Nanobody design against a Pseudomonadota transmembrane protein

This site asked a binder to cover small hydrophobic patches set among many charged side chains, which are costly to take out of water unless they find a partner. The target was a transmembrane protein from Pseudomonadota, possibly represented by just one domain, and the binder was a 112-residue nanobody. All structures and binding effects were computed rather than measured.

Target sequence: MSVVLASVAFWAAARLTLVGDLGKPEIVHFKARFKRLKTSERKQLEADLTAKKITDKEFLDRLLVDWELKDKAGSAVPYTEQQRAELVEDWDGFEAALVEAYFENGRKAREAAEVAKNSEPPSATTI

Starting nanobody: EVQLVESGGGLVQAGGSLRLSCVASGIKFNSYLMAWYRQPPGNERDWVATISLFRKIYADSVKGRFTVSRDNAKNTLYLQMNSLEPEDTATYYCWDDDNKIWGQGTLVTVSS

Structure prediction before any mutation:
């Protein structure tokens, strides 16, 4: 039985900027849920994306499992592959926003670890 | 207390250039998404540009003329404005989407 330290998936904050003069400058806030891959698999997948051996779509096909997204009327947009394909086609930037959410979540986590490492308290036994 | 302070505004002739800065104080400035907005005299605040981790996105009216950038080590967001037109006259504000705060604004006046 493997040691379980966290859930097999995680939520990441996602943001999509509406582009257009008359569409009002809006930042759509939503959440995307990604698989927690084993470390070697994650590193390989990220390297493949950076090297352009896979596309954003192929990257998200391996990682993206859900979202919490609402339309302009406030109604939930169900996560389906058809809905994902339609949103990617309907406006530029949706797929990139999902990829950014993944990497931004990792950036925040690494930054928090660096702050904790650099903020270790002084020894309490020194006066 | 987190504050955003814009600077670099002023009077410039049409066709000229300005570089605006937005400096954060009070906390480390590492927000996911930052933006520039502007408010022309007597008008509502309009979106200008957004910068996130991988993307820079511009309103059509400024695309090709304005460039957004950031230096997280200096807690600073920038807006390079080239080929300025009188229609660019406005108070320019920075927006920090993570902390939900506006800067105080810096006035840009473009004379014909």

Residues were numbered sequentially along each chain, without an antibody scheme. In the starting model, the binder's CDR2 residues Ser52 to Arg55 gathered around Glu100 on a target helix, while CDR1 reached along it toward Glu111. Binder Trp47, Thr50 and Ile57 lay against the target's strands, and Asp97 and Asp98 in CDR3 formed salt bridges with target Arg15. A script chose the mutations, and each variant was built on and compared with the working design, meaning the best so far.

With T50D in place, predicted binding fell steeply. Thr50 in CDR2 had rested against target Thr17, and the variant could not be placed reliably on the target. Aspartate probably put a charge where it was poorly hydrated and had no partner. The starting sequence remained the working design.

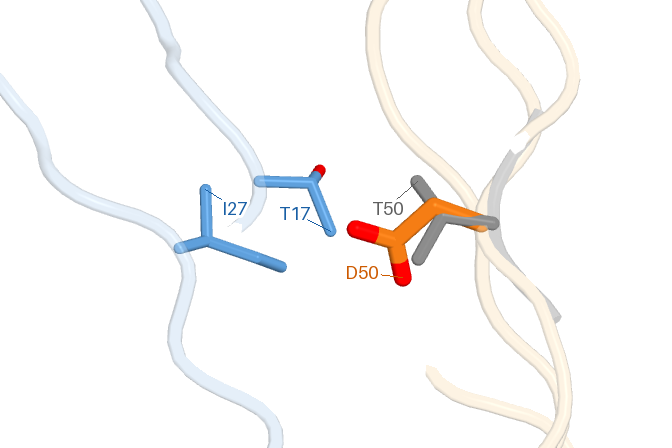
T50D laid onto the earlier pose, with the old side chain gray, the new one orange, and target Thr17 and Ile27 blue. Only one of the repeated predictions is pictured each time, with dashes for its possible hydrogen bonds; the discussion ignores those that don't recur across predictions.

The flag on Y32F/D97E was a predicted affinity gain. In CDR1, Tyr32 had touched target Arg15, Glu100 and Glu104, whereas Phe32 lay against Glu104, Arg107 and Lys108, whose aliphatic stems can support a nonpolar ring. In CDR3, Glu97 leaned on target Ile27, giving up Asp97's salt bridge to Arg15 and hydrogen bond to His29. Elsewhere, binder Arg55 gained a salt bridge to target Asp92 and a hydrogen bond to the Thr17 backbone. Binder Asn30 lost its backbone hydrogen bonds to target Arg107 and Lys108, and binder Leu33 left target Ile27. Neither mutation could be credited alone, and both entered the working design.

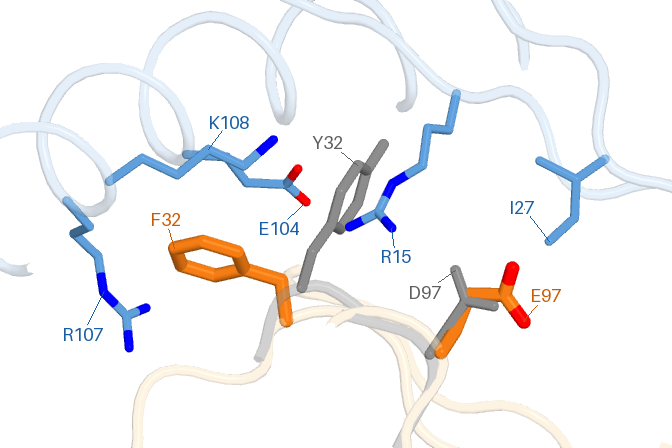
Y32F/D97E near target Arg15, Ile27, Glu104, Arg107 and Lys108, with the old binder laid onto the new pose.

What F32L/E97M did to modelled binding was reduce it greatly, leaving no dependable complex. Leucine removed the flat ring from the target helix, and methionine removed the charge beside target Ile27. Either could have been responsible, and both were dropped.

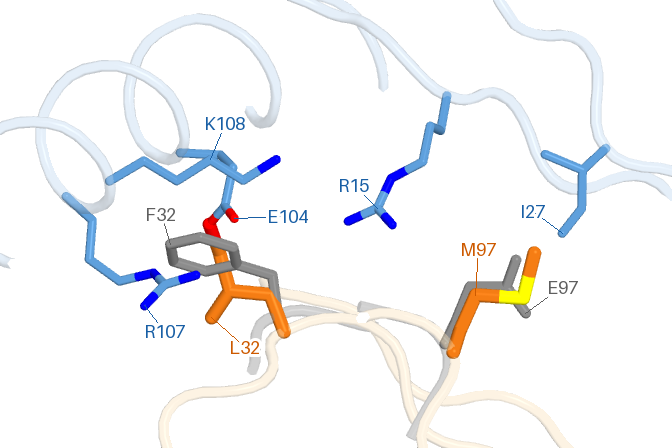
F32L/E97M with target Arg15, Ile27, Glu104, Arg107 and Lys108.

Given R55P, the binder was expected to bind far worse, and it found no convincing position. Besides its polar links to target Thr17 and Asp92, Arg55 had lain across Gly93 and Ala96. Proline could not supply those polar links and may also have distorted CDR2, so arginine stayed.

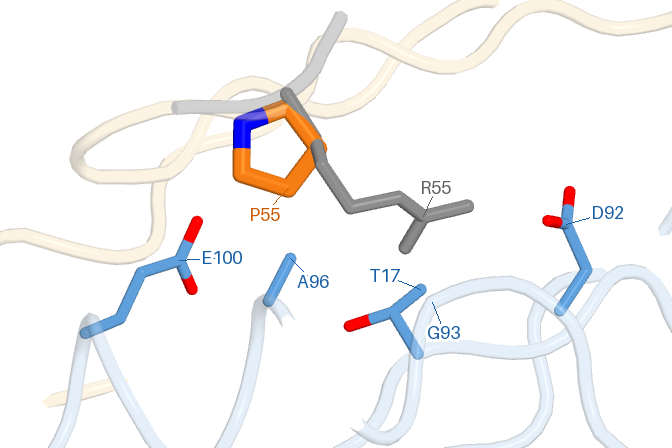
R55P with target Thr17, Asp92, Gly93, Ala96 and Glu100.

S52Y/R55Q on this target was a large predicted impairment, with no trustworthy arrangement to inspect. Binder Ser52 had hydrogen-bonded to target Glu100, and tyrosine may have been too bulky to take its place. Glutamine, being neutral, could not preserve the salt bridge to target Asp92. The pair was discarded.

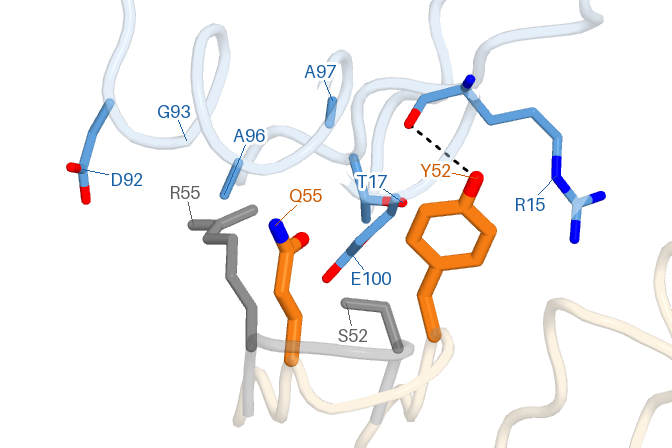
S52Y/R55Q with target residues including Arg15, Thr17, Asp92 and Glu100.

Binding-wise, the S52P variant was severely impaired in the prediction and was also dropped. Its placement was uncertain, but this single mutation showed that position 52 was sensitive in its own right. The cause could have been loss of the hydroxyl facing target Glu100, proline's constraint on the loop, or both.

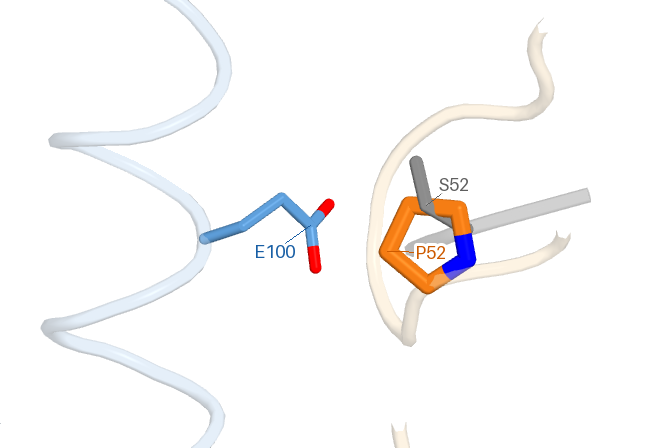
S52P beside target Glu100.

With F32W/F54Y in place, computed binding dropped sharply and no credible complex emerged. Phe54 in CDR2 had sat against target Val99, Glu100 and Phe103, with binder Phe32 farther along the helix. Both replacements stayed aromatic but added bulk and a polar group, which one or both sites may not have accommodated. Neither was kept.

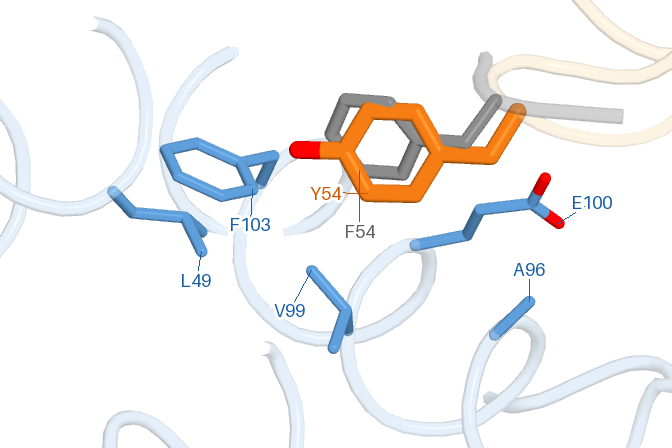
F54Y with target Leu49, Ala96, Val99, Glu100 and Phe103.

I57S/D98E was flagged for a large predicted affinity loss and set aside. Ile57 in CDR2 had covered target Thr17, and binder Asp98 had paired with target Arg15. Serine offered less nonpolar surface, while glutamate kept the charge but lengthened its reach. Without a reliable structure, either explanation remained conjecture.

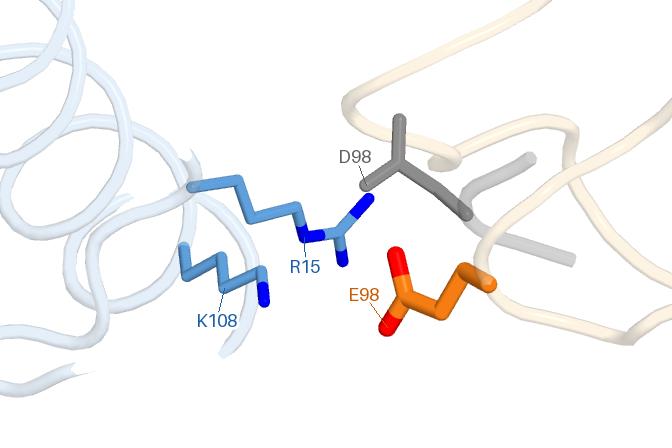
D98E with target Arg15 and Lys108.

The effect of K28L/R55Q on predicted binding was to reduce it, so the working design stood. Position 28 in CDR1 made no consistent contact as lysine or leucine. Gln55 still touched target Ala96 and made a backbone hydrogen bond to Glu100, but the links to Asp92 and Thr17 were gone, plausibly explaining the decline. This milder loss also suggested that tyrosine had contributed to the collapse of S52Y/R55Q.

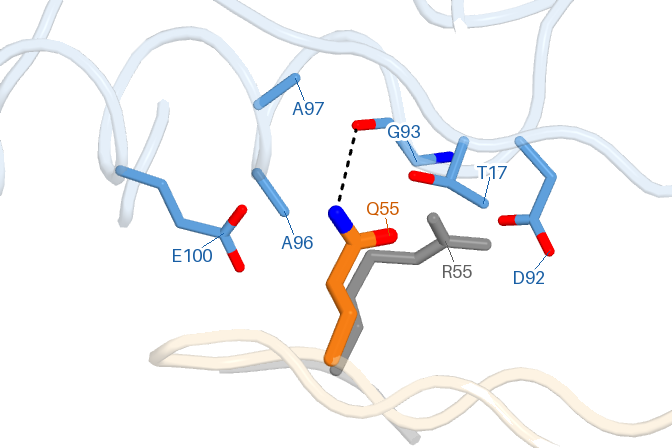
R55Q with target residues including Thr17, Asp92, Ala96 and Glu100.

When given I27N/R55S, the binder was predicted to hold the target much more weakly, in no well-defined orientation. Serine lacked the reach and charge that arginine had brought to target Asp92. The binder's own Ile27 had no regular target contact, although it might have supported the shape of CDR1. Both mutations were left behind.

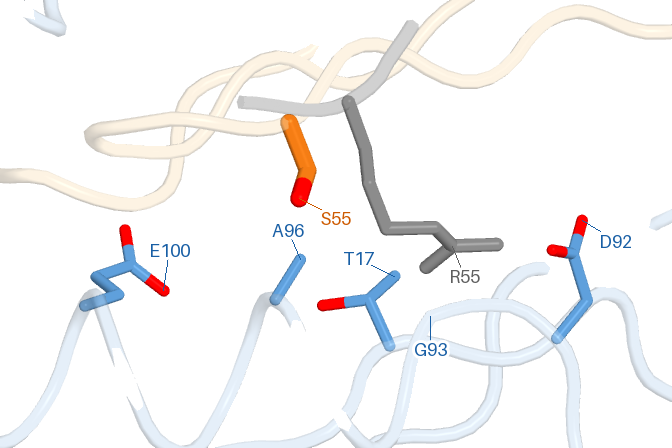
R55S with target Thr17, Asp92, Gly93, Ala96 and Glu100.

F32Y/L53T on the target came out as a major computed impairment and was not retained. Leu53 in CDR2 had rested on target Glu100, and the shorter, more polar threonine may have covered it poorly. Tyrosine restored a hydroxyl to the ring against the helix. The model could not position the variant securely, and the two effects were inseparable.

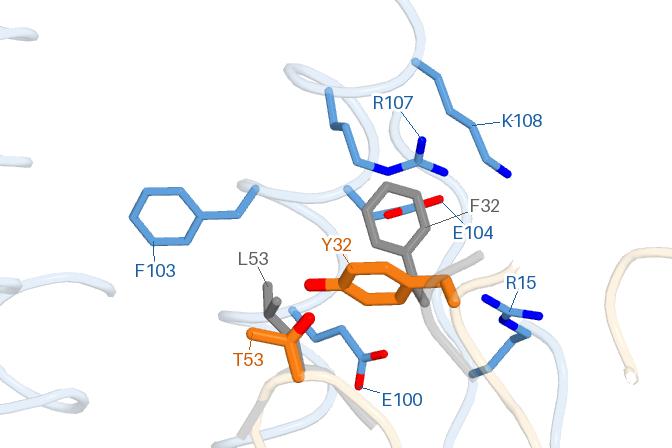
F32Y/L53T with target residues including Glu100, Phe103, Glu104 and Arg107.

In modelled binding, the F54E/R55K variant was heavily impaired, with no settled placement, and was rejected. Glutamate probably brought an unfavorable negative charge close to target Glu100 while giving up hydrophobic contact. Lysine kept the positive charge at 55 but lacked arginine's broad guanidinium group, which can engage several acceptors at once.

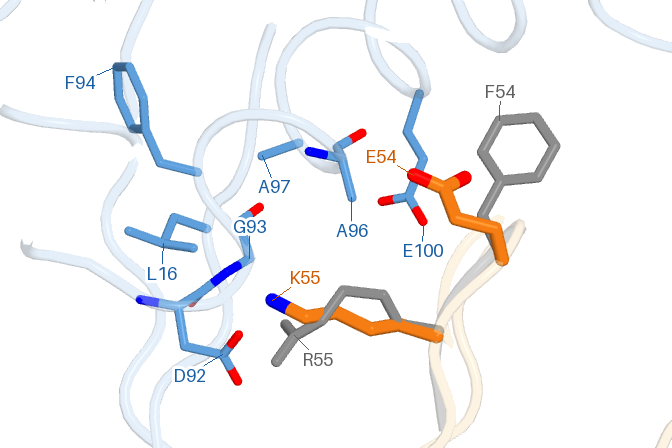
F54E/R55K laid onto the earlier pose, near target residues including Asp92, Ala96 and Glu100.

With K28G/F29N in place, predicted binding rose. Neither original CDR1 residue had engaged the target consistently, and afterward Gly28 only grazed target Val115 while Asn29 brushed Glu111. Such faint contacts did not explain the gain, though altered loop flexibility might have contributed. The pair joined the working design.

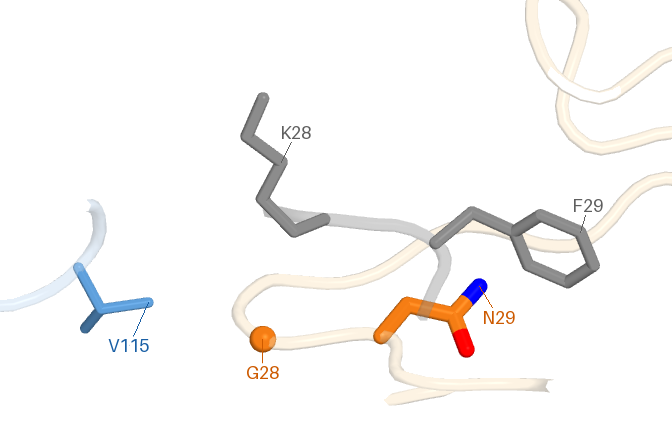
K28G/F29N near target Val115, with the old binder laid onto the new pose.

The flag on F32Y was a predicted affinity loss. Tyr32 kept contact with target Glu104 and Arg107 and added a hydrogen bond to Arg107, but it no longer lay against Lys108. The new bond apparently did not repay the lost packing or the cost of partly dehydrating the hydroxyl. Phenylalanine stayed, now supported by a direct comparison.

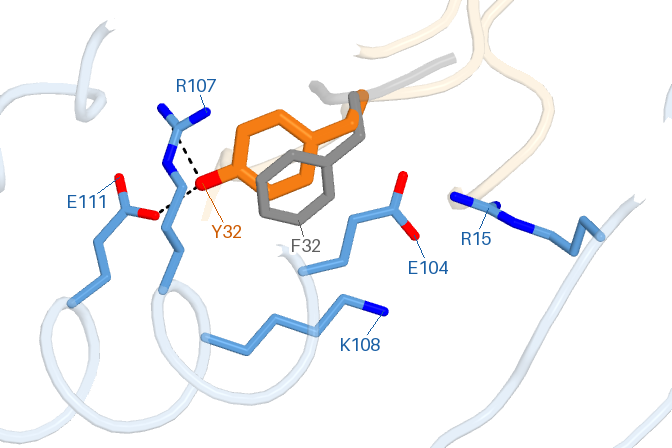
F32Y with target Arg15, Glu104, Arg107, Lys108 and Glu111.

What N29L/R55K did to expected binding was cut it drastically, leaving no reliable complex, and the pair was dropped. Binder Asn29 had scarcely reached target Glu111, so suspicion fell more on the loss of arginine's links to target Thr17 and Asp92. Both Lys55 variants had fared badly, although each carried a second mutation.

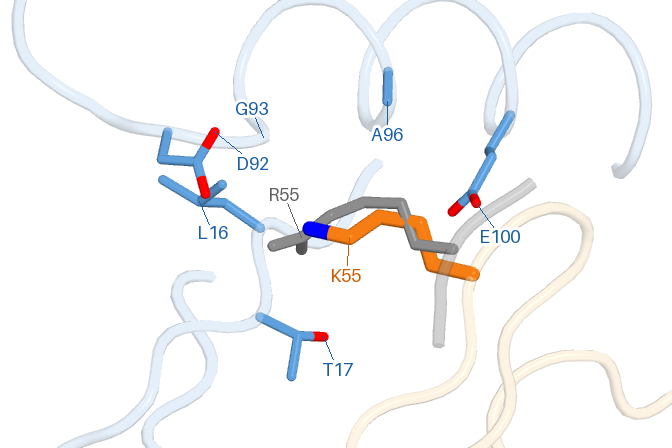
R55K with target residues including Thr17, Asp92, Gly93 and Ala96.

Given F54Y/R55Y, the binder was expected to bind far less well and could not be located with confidence. Tyr54 again added a hydroxyl at a position facing target Val99 and Phe103, and Tyr55 removed the charge that had paired with target Asp92. Either might have sufficed, and the working design was unchanged.

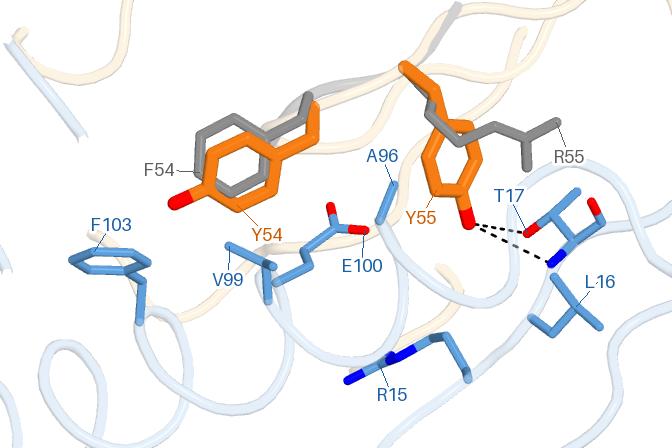
F54Y/R55Y with target residues including Thr17, Val99, Glu100 and Phe103.

F54L on the target was a predicted improvement and was kept. Leu54 preserved the contacts with target Val99 and Glu100, including the backbone hydrogen bond to Glu100, and traded Phe103 for Ala96. An aromatic ring was evidently unnecessary here, and the smaller, branched side chain may have fitted the helix more closely.

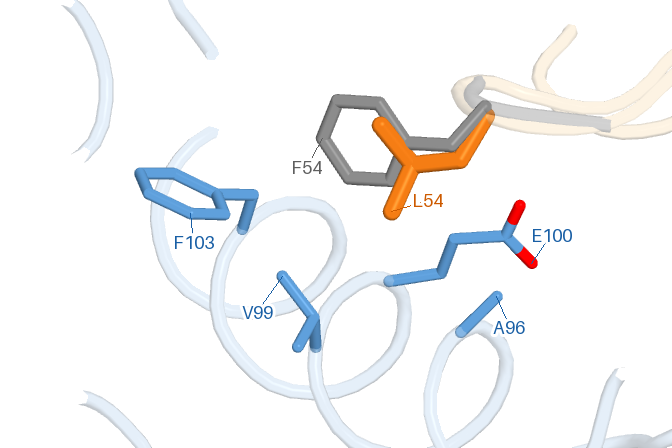
F54L with target Ala96, Val99, Glu100 and Phe103.

The best design overall carried K28G/F29N/Y32F/F54L/D97E. Its interface was modelled with confidence, and it was predicted to bind far better than the starting nanobody.

Final sequence: EVQLVESGGGLVQAGGSLRLSCVASGIGNNSFLMAWYRQPPGNERDWVATISLLRKIYADSVKGRFTVSRDNAKNTLYLQMNSLEPEDTATYYCWDEDNKIWGQGTLVTVSS

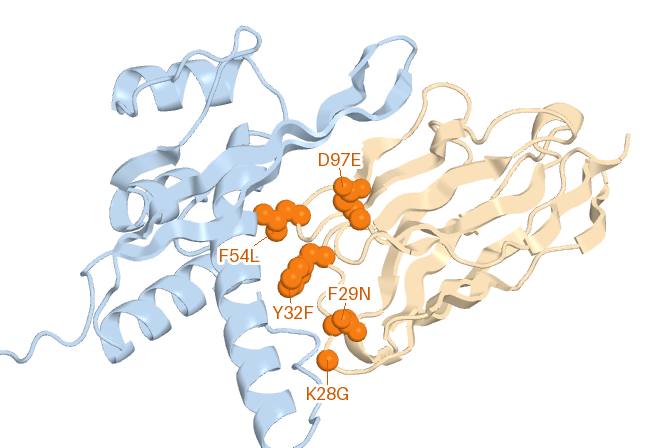
The whole final complex, with the target pale blue, the binder pale orange and the side chains that differ from the start as orange spheres.

The predictions favored a binder whose CDR2 fitted closely around target Glu100, with a small hydrogen-bonding serine at 52 and nonpolar leucines at 53 and 54. They favored arginine at 55, linking target Asp92 to the Thr17 backbone. Every variant that replaced it lost ground, although only proline was tested alone. In CDR1, they preferred phenylalanine at 32 against target Glu104, Arg107 and Lys108, and Gly28 with Asn29 as a pair at the rim. On the target's strands, the favored design set binder Trp47 against Val19 and Pro25, Ile57 against Thr17, Glu97 against Ile27, and Leu33 and the acidic Asp98 against Arg15, though none of these binder positions was tested individually.

The single mutations argued against aspartate at 50, proline at 52 or 55, and tyrosine at 32. With less certainty, the paired mutations argued against bulk at 52, polar or charged side chains at 54, and smaller polar residues at 53 or 57. Keeping a residue's charge or aromatic character was no guarantee of keeping predicted binding.